# Designing a nanobody against ribosomal protein L30

The target is the bacterial 50S ribosomal protein L30: MLRIELFRSVIGQHPRNRKTVAALGLRKPHHVLEKEDTPSIRGMIHNVAHMLIVTDLTSGEVIVDARKIKRRTLTRDHKPPETH

The starting nanobody, numbered sequentially along its chain: QVQLQESGGGLVQAGDSLRLSCTTSGSTSDIFTRGWFRQAPGEEREFGASISRDGDTKYADSVKGRFTISRDNAKNTVYLQMNSLKAEDTAVYYCAASLYYIVRSSSWYAYWGQGTQVTVSS

Modelled complex:
């Protein structure tokens, strides 16, 4: 079980990202829901990780925190990420 | 697309120290966390230590205070410094990488090395 919170508004996001957020069932900032830990759910989380706070309820660990992720959607395909 | 290569394993005496290295190559831009797991014969693979790109670390209680994870970003390498080794530390040590935050559960690690043997004699 995963606890998923939408941290950022979908406004201004790429249409694919808005569609992924909607597919997770998230509609507005601070909306929270629980999902089973499946490969499909993990794939969606990965694609929009910059917008989410996700907690693994089995361990209590935060596995995604949008507050700590660099804005990679603004730098697609131009150069290697400079995150290290 | 991501390849991990462990090195530094070997045979040591109880009380000794050993330093493992893990070099990452390939498409590393999405990797957020690297870690070490270990597996003794007949046991499940268990979490040892992990470090995030932001420098956050986690340790299993069994190694806390004795093991230190660190990194060298210029070399794309993480290290596991193992001090005060005990016979129960004998295991194959695996380097692993995750797209997610620093976590203990192996199910969140997508990439794995082939492992390096550490054997601690009494």
């Amino acid at each position: 079980m995963l606890r998923i919170e939408l941290f950022r508004s979908v406004i201004g996001q790429h249409p694919r990202n808005r569609k992924t957020v909607a597919a997770l069932g998230l509609r507005k900032p601070h909306h929270v829901l629980e999902k089973e830990d499946t490969p499909s759910i993990r794939g969606m989380i990965h694609n929009v990780a910059h917008m989410l706070i996700v907690t693994d309820l089995t361990s209590g660990e935060v596995i995604v925190d949008a507050r700590k992720i660099k804005r990679r959607t603004l730098t697609r395909d131009h150069k290697p990420p400079e995150t290290h | 697309q991501v390849q991990l290569q462990e090195s530094g394993g070997g045979l040591v005496q109880a009380g000794d120290s050993l330093r493992l290295s893990c070099t990452t190559s390939g498409s590393t831009s999405d990797i957020f966390t690297r870690g070490w797991f270990r597996q003794a014969p007949g046991e499940e693979r268990e979490f040892g230590a992990s470090i995030s790109r932001d420098g956050d670390t986690k340790y299993a209680d069994s190694v806390k205070g004795r093991f230190t994870i660190s990194r060298d970003n210029a070399k794309n390498t993480v290290y596991l410094q193992m001090n005060s080794l005990k016979a129960e530390d004998t295991a194959v040590y695996y380097c692993a990488a995750s797209l997610y935050y620093i976590v203990r559960s192996s199910s969140w690690y997508a990439y794995w090395g082939q492992g390096t043997q550490v054997t601690v004699s009494s």

Every structure and binding effect here is computed, not measured.

## 1. Tyr100Phe + Ile102Asn + Ser105Arg

What Tyr100Phe + Ile102Asn + Ser105Arg produces is essentially unaltered predicted binding. These swaps in the binder's CDR3 loop remove a hydroxyl, make a greasy side chain polar and add a positive charge. The nanobody cannot be placed reliably on the target before or after, so there are no contacts to compare. The starting sequence remains the baseline.

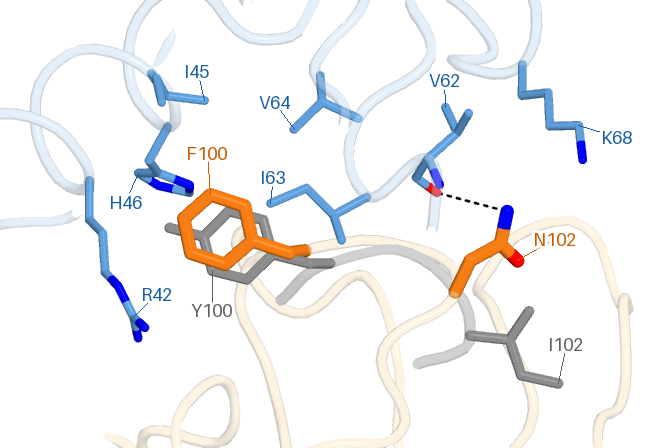
Tyr100Phe and Ile102Asn near target Arg42, His46 and Ile63, with old side chains gray, new ones orange and target residues blue. Here and below, any dashes link polar atoms that lie close in one sampled model; the description keeps to bonds found in a majority of the models.

## 2. Tyr100Phe + Tyr101Asp + Ile102Asn

With Tyr100Phe + Tyr101Asp + Ile102Asn, predicted binding comes out far stronger than for the baseline. A defined complex appears. In CDR3, Phe100 lies against target Arg42, Ile63 and Val64. Asp101 rests on the target's strand residue Ile63, pairs with it backbone to backbone, and forms a salt bridge to target Lys68. Asn102 touches target Glu61 and hydrogen-bonds to the backbone of Val62.

Design 1 shares two of these swaps, which suggests that Asp101 matters, though it may need its partners. All three are carried into the new baseline.

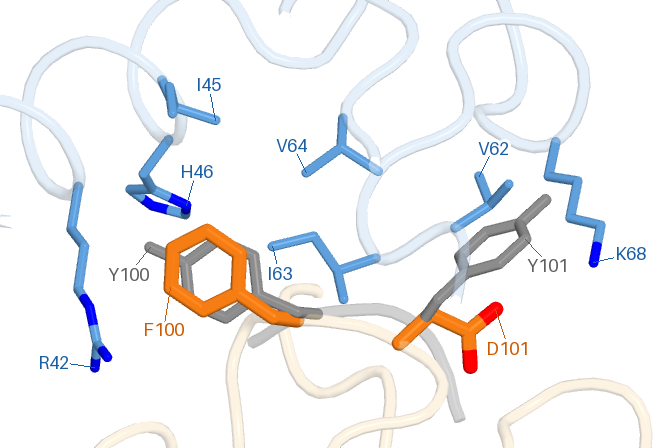
Tyr100Phe and Tyr101Asp with target Arg42, Ile63, Val64 and Lys68.

## 3. Tyr109Trp

As a result of Tyr109Trp, predicted affinity decreases. Neither ring at this CDR3 position keeps a steady hold on the target, yet the binder shifts. Its Phe32 leaves target Ile69, and its Lys58 loses a salt bridge to target Glu61. The larger ring probably acts indirectly, by disturbing how the loop sits. The swap is dropped.

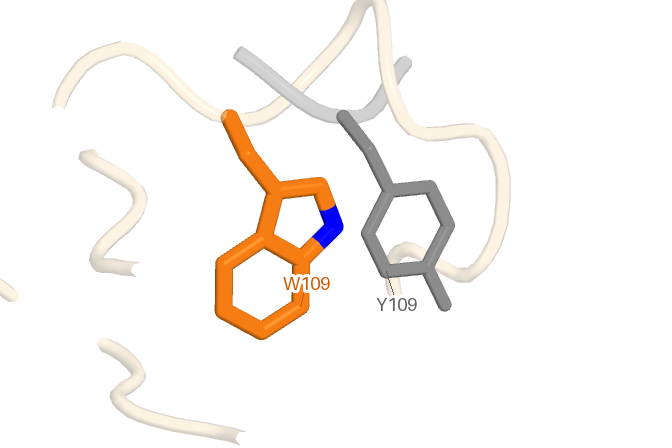
Tyr109Trp, with no target residue near enough to draw.

## 4. Asp30Ser + Leu99Trp + Ser107Asp

In terms of predicted binding, Asp30Ser + Leu99Trp + Ser107Asp makes the binder inferior to the baseline. In CDR1, Ser30 gives up the contact Asp30 makes with the target's helical His46, while Trp99 in CDR3 keeps leucine's contact there. Asp107 retains a backbone hydrogen bond to target Arg42 but loses serine's other one, despite offering a complementary charge.

Binder Phe32 gains target Lys68, but binder Phe100 slips off Ile63. The blame cannot be assigned to one swap, and none is kept.

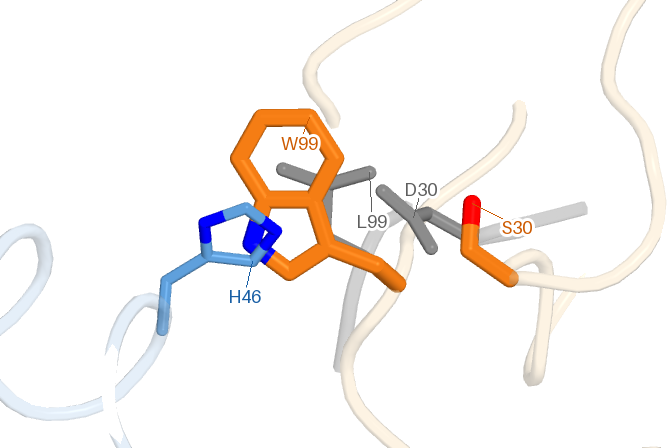
Leu99Trp and Asp30Ser beside target His46.

## 5. Asp30Asn + Leu99Arg + Phe100Tyr

What Asp30Asn + Leu99Arg + Phe100Tyr produces is about the same modelled affinity. Asn30 loses target His46, whereas Arg99 still reaches it. Tyr100 keeps only target Val64 of phenylalanine's three partners, and binder Phe32 picks up target Lys68.

In this combination, then, another aromatic ring is tolerated at 100, and the contact from position 30 seems dispensable. The baseline stays.

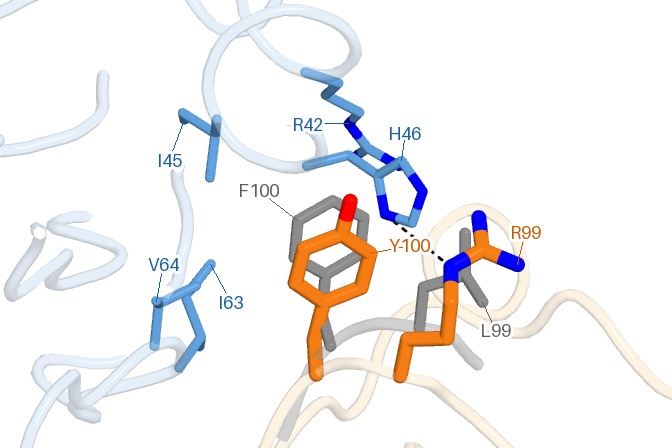
Phe100Tyr and Leu99Arg with target Arg42, His46, Ile63 and Val64.

## 6. Trp108Phe

With Trp108Phe, computed binding comes out far weaker than for the baseline. Trp108 in CDR3 spans target Leu2, Asp37, Arg42 and Ile63, and with phenylalanine there the complex is no longer well defined. This lone swap shows that aromatic character is not enough here. The broad indole is probably needed to cover all these residues at once, and it stays.

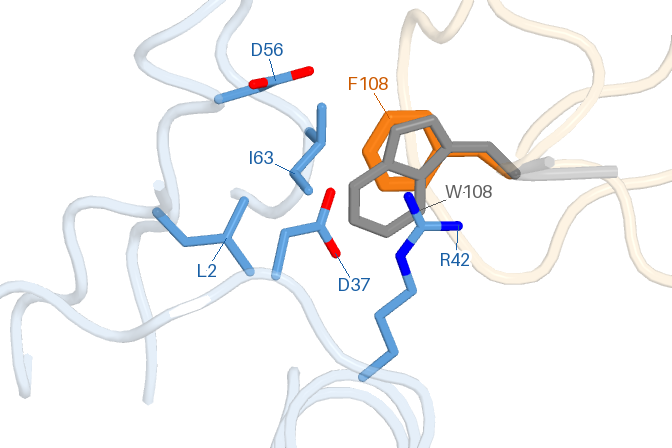
Trp108Phe among target Leu2, Asp37, Arg42, Asp56 and Ile63.

## 7. Phe100Tyr + Asp101Tyr + Asn102Thr

As a result of Phe100Tyr + Asp101Tyr + Asn102Thr, expected affinity falls steeply. The two starting tyrosines return to CDR3, and the binder again has no settled position. Since Tyr100 is tolerated in design 5, suspicion falls on the other swaps. Tyr101 cannot replace aspartate's salt bridge to target Lys68, and the shorter Thr102 may not reach the backbone of target Val62. The baseline is unchanged.

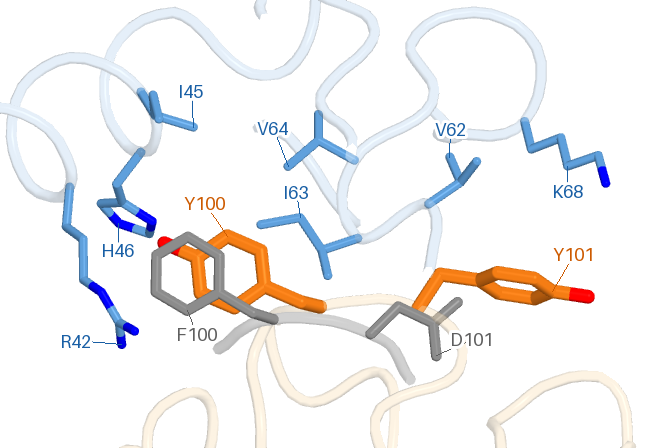
Phe100Tyr and Asp101Tyr near target Arg42, Ile63, Val64 and Lys68.

## 8. Phe100Ser

In terms of predicted binding, Phe100Ser leaves the binder far inferior to the baseline. Phenylalanine covers target Ile63, Val64 and the side of Arg42, whereas the serine variant finds no dependable fit. A small polar side chain presumably leaves this largely nonpolar patch unfilled. Phe100 is retained.

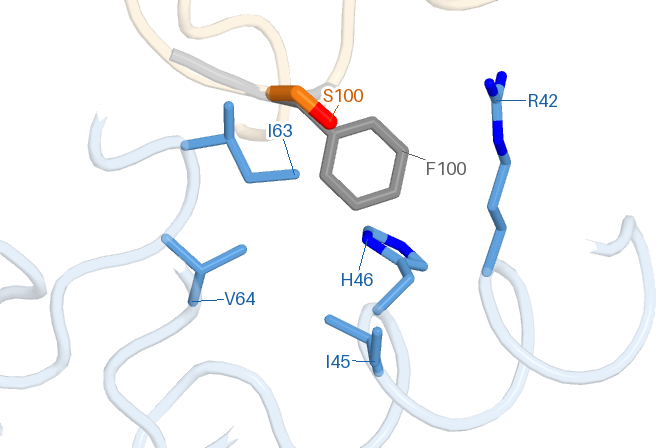
Phe100Ser laid onto the earlier design's pose, with target Arg42, Ile63 and Val64.

## 9. Asp101Phe + Asn102Ser + Ser107Pro

What Asp101Phe + Asn102Ser + Ser107Pro produces is much weaker predicted binding. No trustworthy complex remains, and each CDR3 swap could contribute. Phe101 lacks the charge that pairs with target Lys68, and Ser102 has less reach toward target Glu61 and Val62. Pro107 removes both the hydroxyl and the backbone NH from a residue that hydrogen-bonds to target Arg42. All three are discarded.

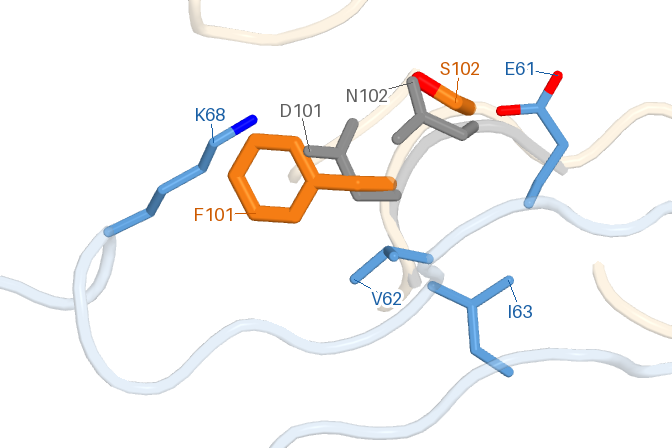
Asp101Phe and Asn102Ser laid onto the earlier design's pose, with target Glu61, Val62, Ile63 and Lys68.

## 10. Asp101Lys + Ser107Thr

With Asp101Lys + Ser107Thr, modelled binding comes out far below the baseline. The binder's placement becomes uncertain. Lys101 would put a positive charge beside target Lys68, where aspartate forms a salt bridge. Thr107 keeps a hydroxyl for target Arg42 but adds a methyl group. Charge reversal is the likelier cause, although the swaps are not tested separately. Neither is kept.

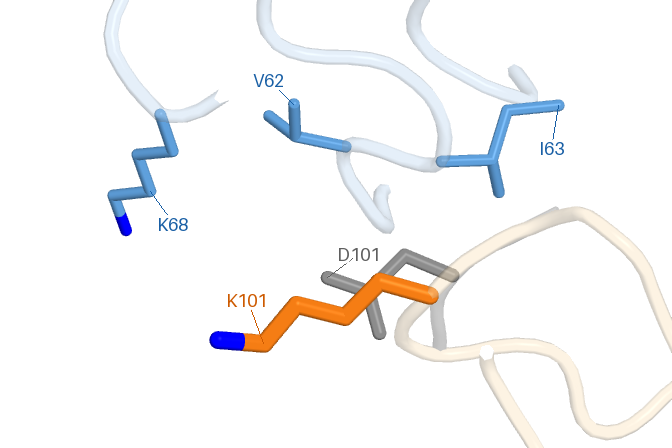
Asp101Lys beside target Val62, Ile63 and Lys68.

## 11. Thr33Ser

As a result of Thr33Ser, predicted affinity increases greatly. Neither side chain at this CDR1 position makes lasting contact with the target, and the changes appear in CDR3. Binder Phe100 adds target His46, binder Val103 meets target Glu61, and binder Arg104 gains a backbone hydrogen bond to that glutamate. Meanwhile, binder Asn102 lets go of Glu61 and Val62, and Trp108 leaves target Asp37.

Removing a methyl group may let CDR3 settle differently, but the contacts alone do not explain so large a gain. Ser33 joins the baseline.

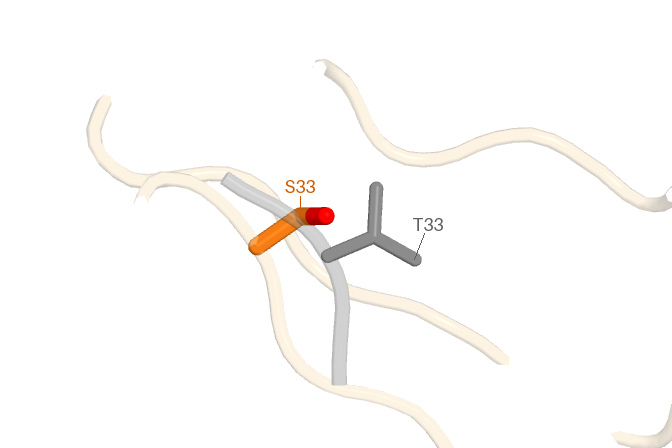
Thr33Ser, which has no target residue within drawing range.

## 12. Phe100Leu + Asn102Leu

In terms of expected binding, Phe100Leu + Asn102Leu makes the binder much poorer than the baseline. The model can no longer place it with confidence. Asn102 only grazes target Lys68 by now, whereas Phe100 touches target Arg42, His46, Ile63 and Val64. Leucine at 100 is hydrophobic but may lack the flat face this patch suits, though Leu102 could also upset the loop. Both swaps are dropped.

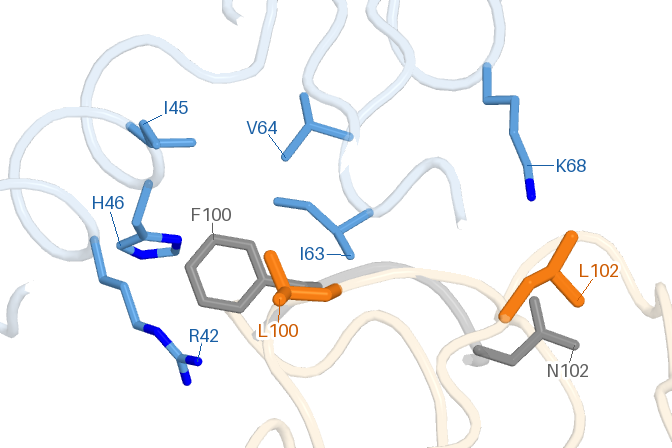
Phe100Leu and Asn102Leu laid onto the earlier design's pose, with target Arg42, His46, Ile63, Val64 and Lys68.

## 13. Val103Thr + Ser105Arg

With Val103Thr + Ser105Arg, predicted binding comes out stronger than for the baseline. In CDR3, Thr103 preserves valine's shape and its contact with target Ile63, while turning a simple touch on target Glu61 into a hydrogen bond. Arg105 trades serine's backbone hydrogen bond to Glu61 for salt bridges to target Asp37 and Asp56, and lies along target Asp56, Thr58 and Ser59.

These gains apparently outweigh the nearness of Arg105 to the positive target Arg42. The same arginine brings no benefit in design 1, perhaps because it needs a loop that is already seated. Both swaps enter the baseline and share the credit.

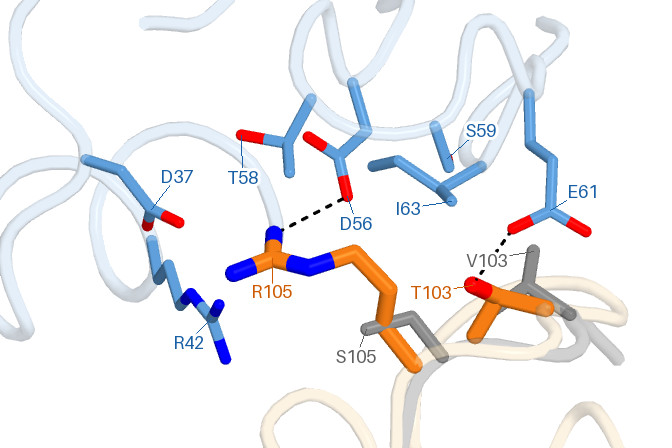
Ser105Arg and Val103Thr with target Asp37, Arg42, Asp56, Glu61 and Ile63.

## 14. Asp54Ser + Phe100Glu

What Asp54Ser + Phe100Glu produces is a sharp drop in computed affinity. The complex loses its defined arrangement. Ser54 in CDR2 cannot make aspartate's salt bridge to target Lys68. Glu100 puts a charge where a ring covers target Ile63 and Val64, and the nearby target Arg42 evidently does not rescue the design. Either swap could be responsible, and the baseline stands.

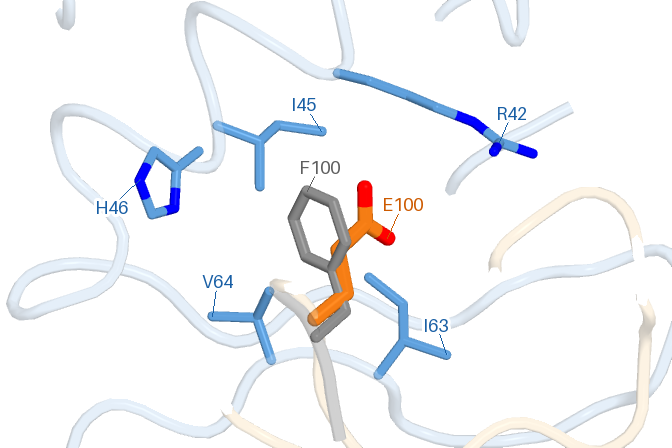
Phe100Glu laid onto the earlier design's pose, with target Arg42, His46, Ile63 and Val64.

## 15. Asp56Glu + Phe100Ile + Arg105Tyr

As a result of Asp56Glu + Phe100Ile + Arg105Tyr, predicted affinity decreases greatly. No clear binding mode survives. The binder's own Asp56, in CDR2, forms a salt bridge to target Lys68, and glutamate keeps the charge but lengthens the reach. Ile100 removes the ring, while Tyr105 forfeits the charge facing target Asp37 and Asp56. Their effects cannot be separated, and none is carried forward.

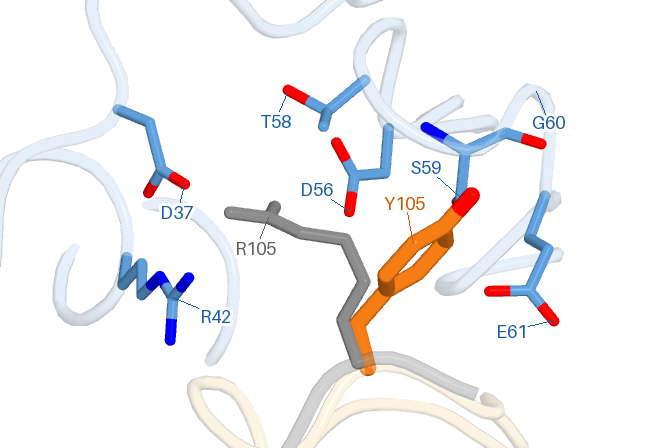
Arg105Tyr laid onto the earlier design's pose, with target Asp37, Arg42, Asp56, Thr58 and Ser59.

## 16. Asp30Thr + Leu99His + Thr103Lys

In terms of modelled binding, Asp30Thr + Leu99His + Thr103Lys makes the binder far inferior to the baseline. Its position on the target is again unresolved. Binder Asp30 and Leu99 both touch target His46, but design 5 changes them without a net penalty. That points tentatively to Lys103, whose charge could suit target Glu61 but whose long chain may not fit where threonine sits against Ile63. The swaps are discarded.

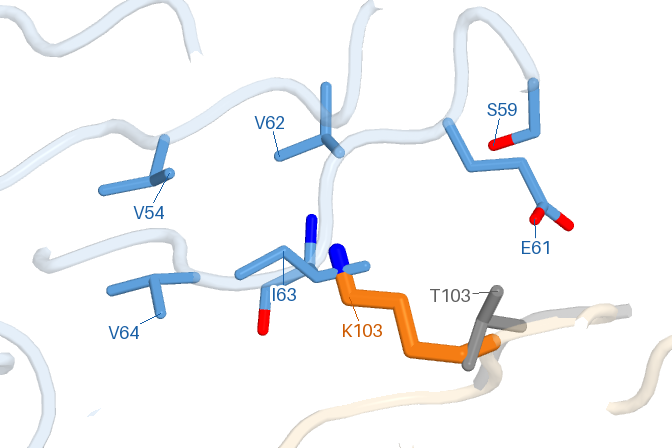
Thr103Lys laid onto the earlier design's pose, with target Glu61, Val62, Ile63 and Val64.

## What the target asks of a binder

The best design overall is design 13, carrying Thr33Ser + Tyr100Phe + Tyr101Asp + Ile102Asn + Val103Thr + Ser105Arg. It has a confidently modelled interface and is predicted to bind far better than the starting nanobody.

Its sequence is: QVQLQESGGGLVQAGDSLRLSCTTSGSTSDIFSRGWFRQAPGEEREFGASISRDGDTKYADSVKGRFTISRDNAKNTVYLQMNSLKAEDTAVYYCAASLFDNTRRSSWYAYWGQGTQVTVSS

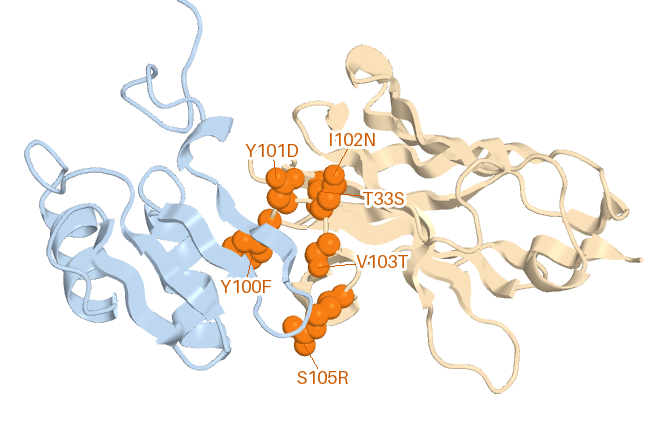
The whole final complex, with the target pale blue, the binder pale orange and side chains that differ from the start as orange spheres.

The predictions favor a CDR3 that pairs backbone to backbone with target Ile63 and brings two large rings against it and Arg42. Phenylalanine is preferred at binder position 100, with tyrosine tolerated in one combination, and tryptophan at 108.

Around this core, they favor matched charges. Binder Asp54, Asp56 and Asp101 face target Lys68, binder Lys58 and Arg104 pair with target Glu61, and binder Arg105 bridges target Asp37 and Asp56. Small hydroxyl side chains suit binder positions 103 and 107, which hydrogen-bond to Glu61 and Arg42 respectively. Away from the interface, serine is favored over threonine at binder position 33.

The predictions argue against shrinking Trp108 or enlarging Tyr109. They also disfavor a non-aromatic residue at 100 and the loss of aspartate at 101, although most of that evidence comes from swaps made in combination.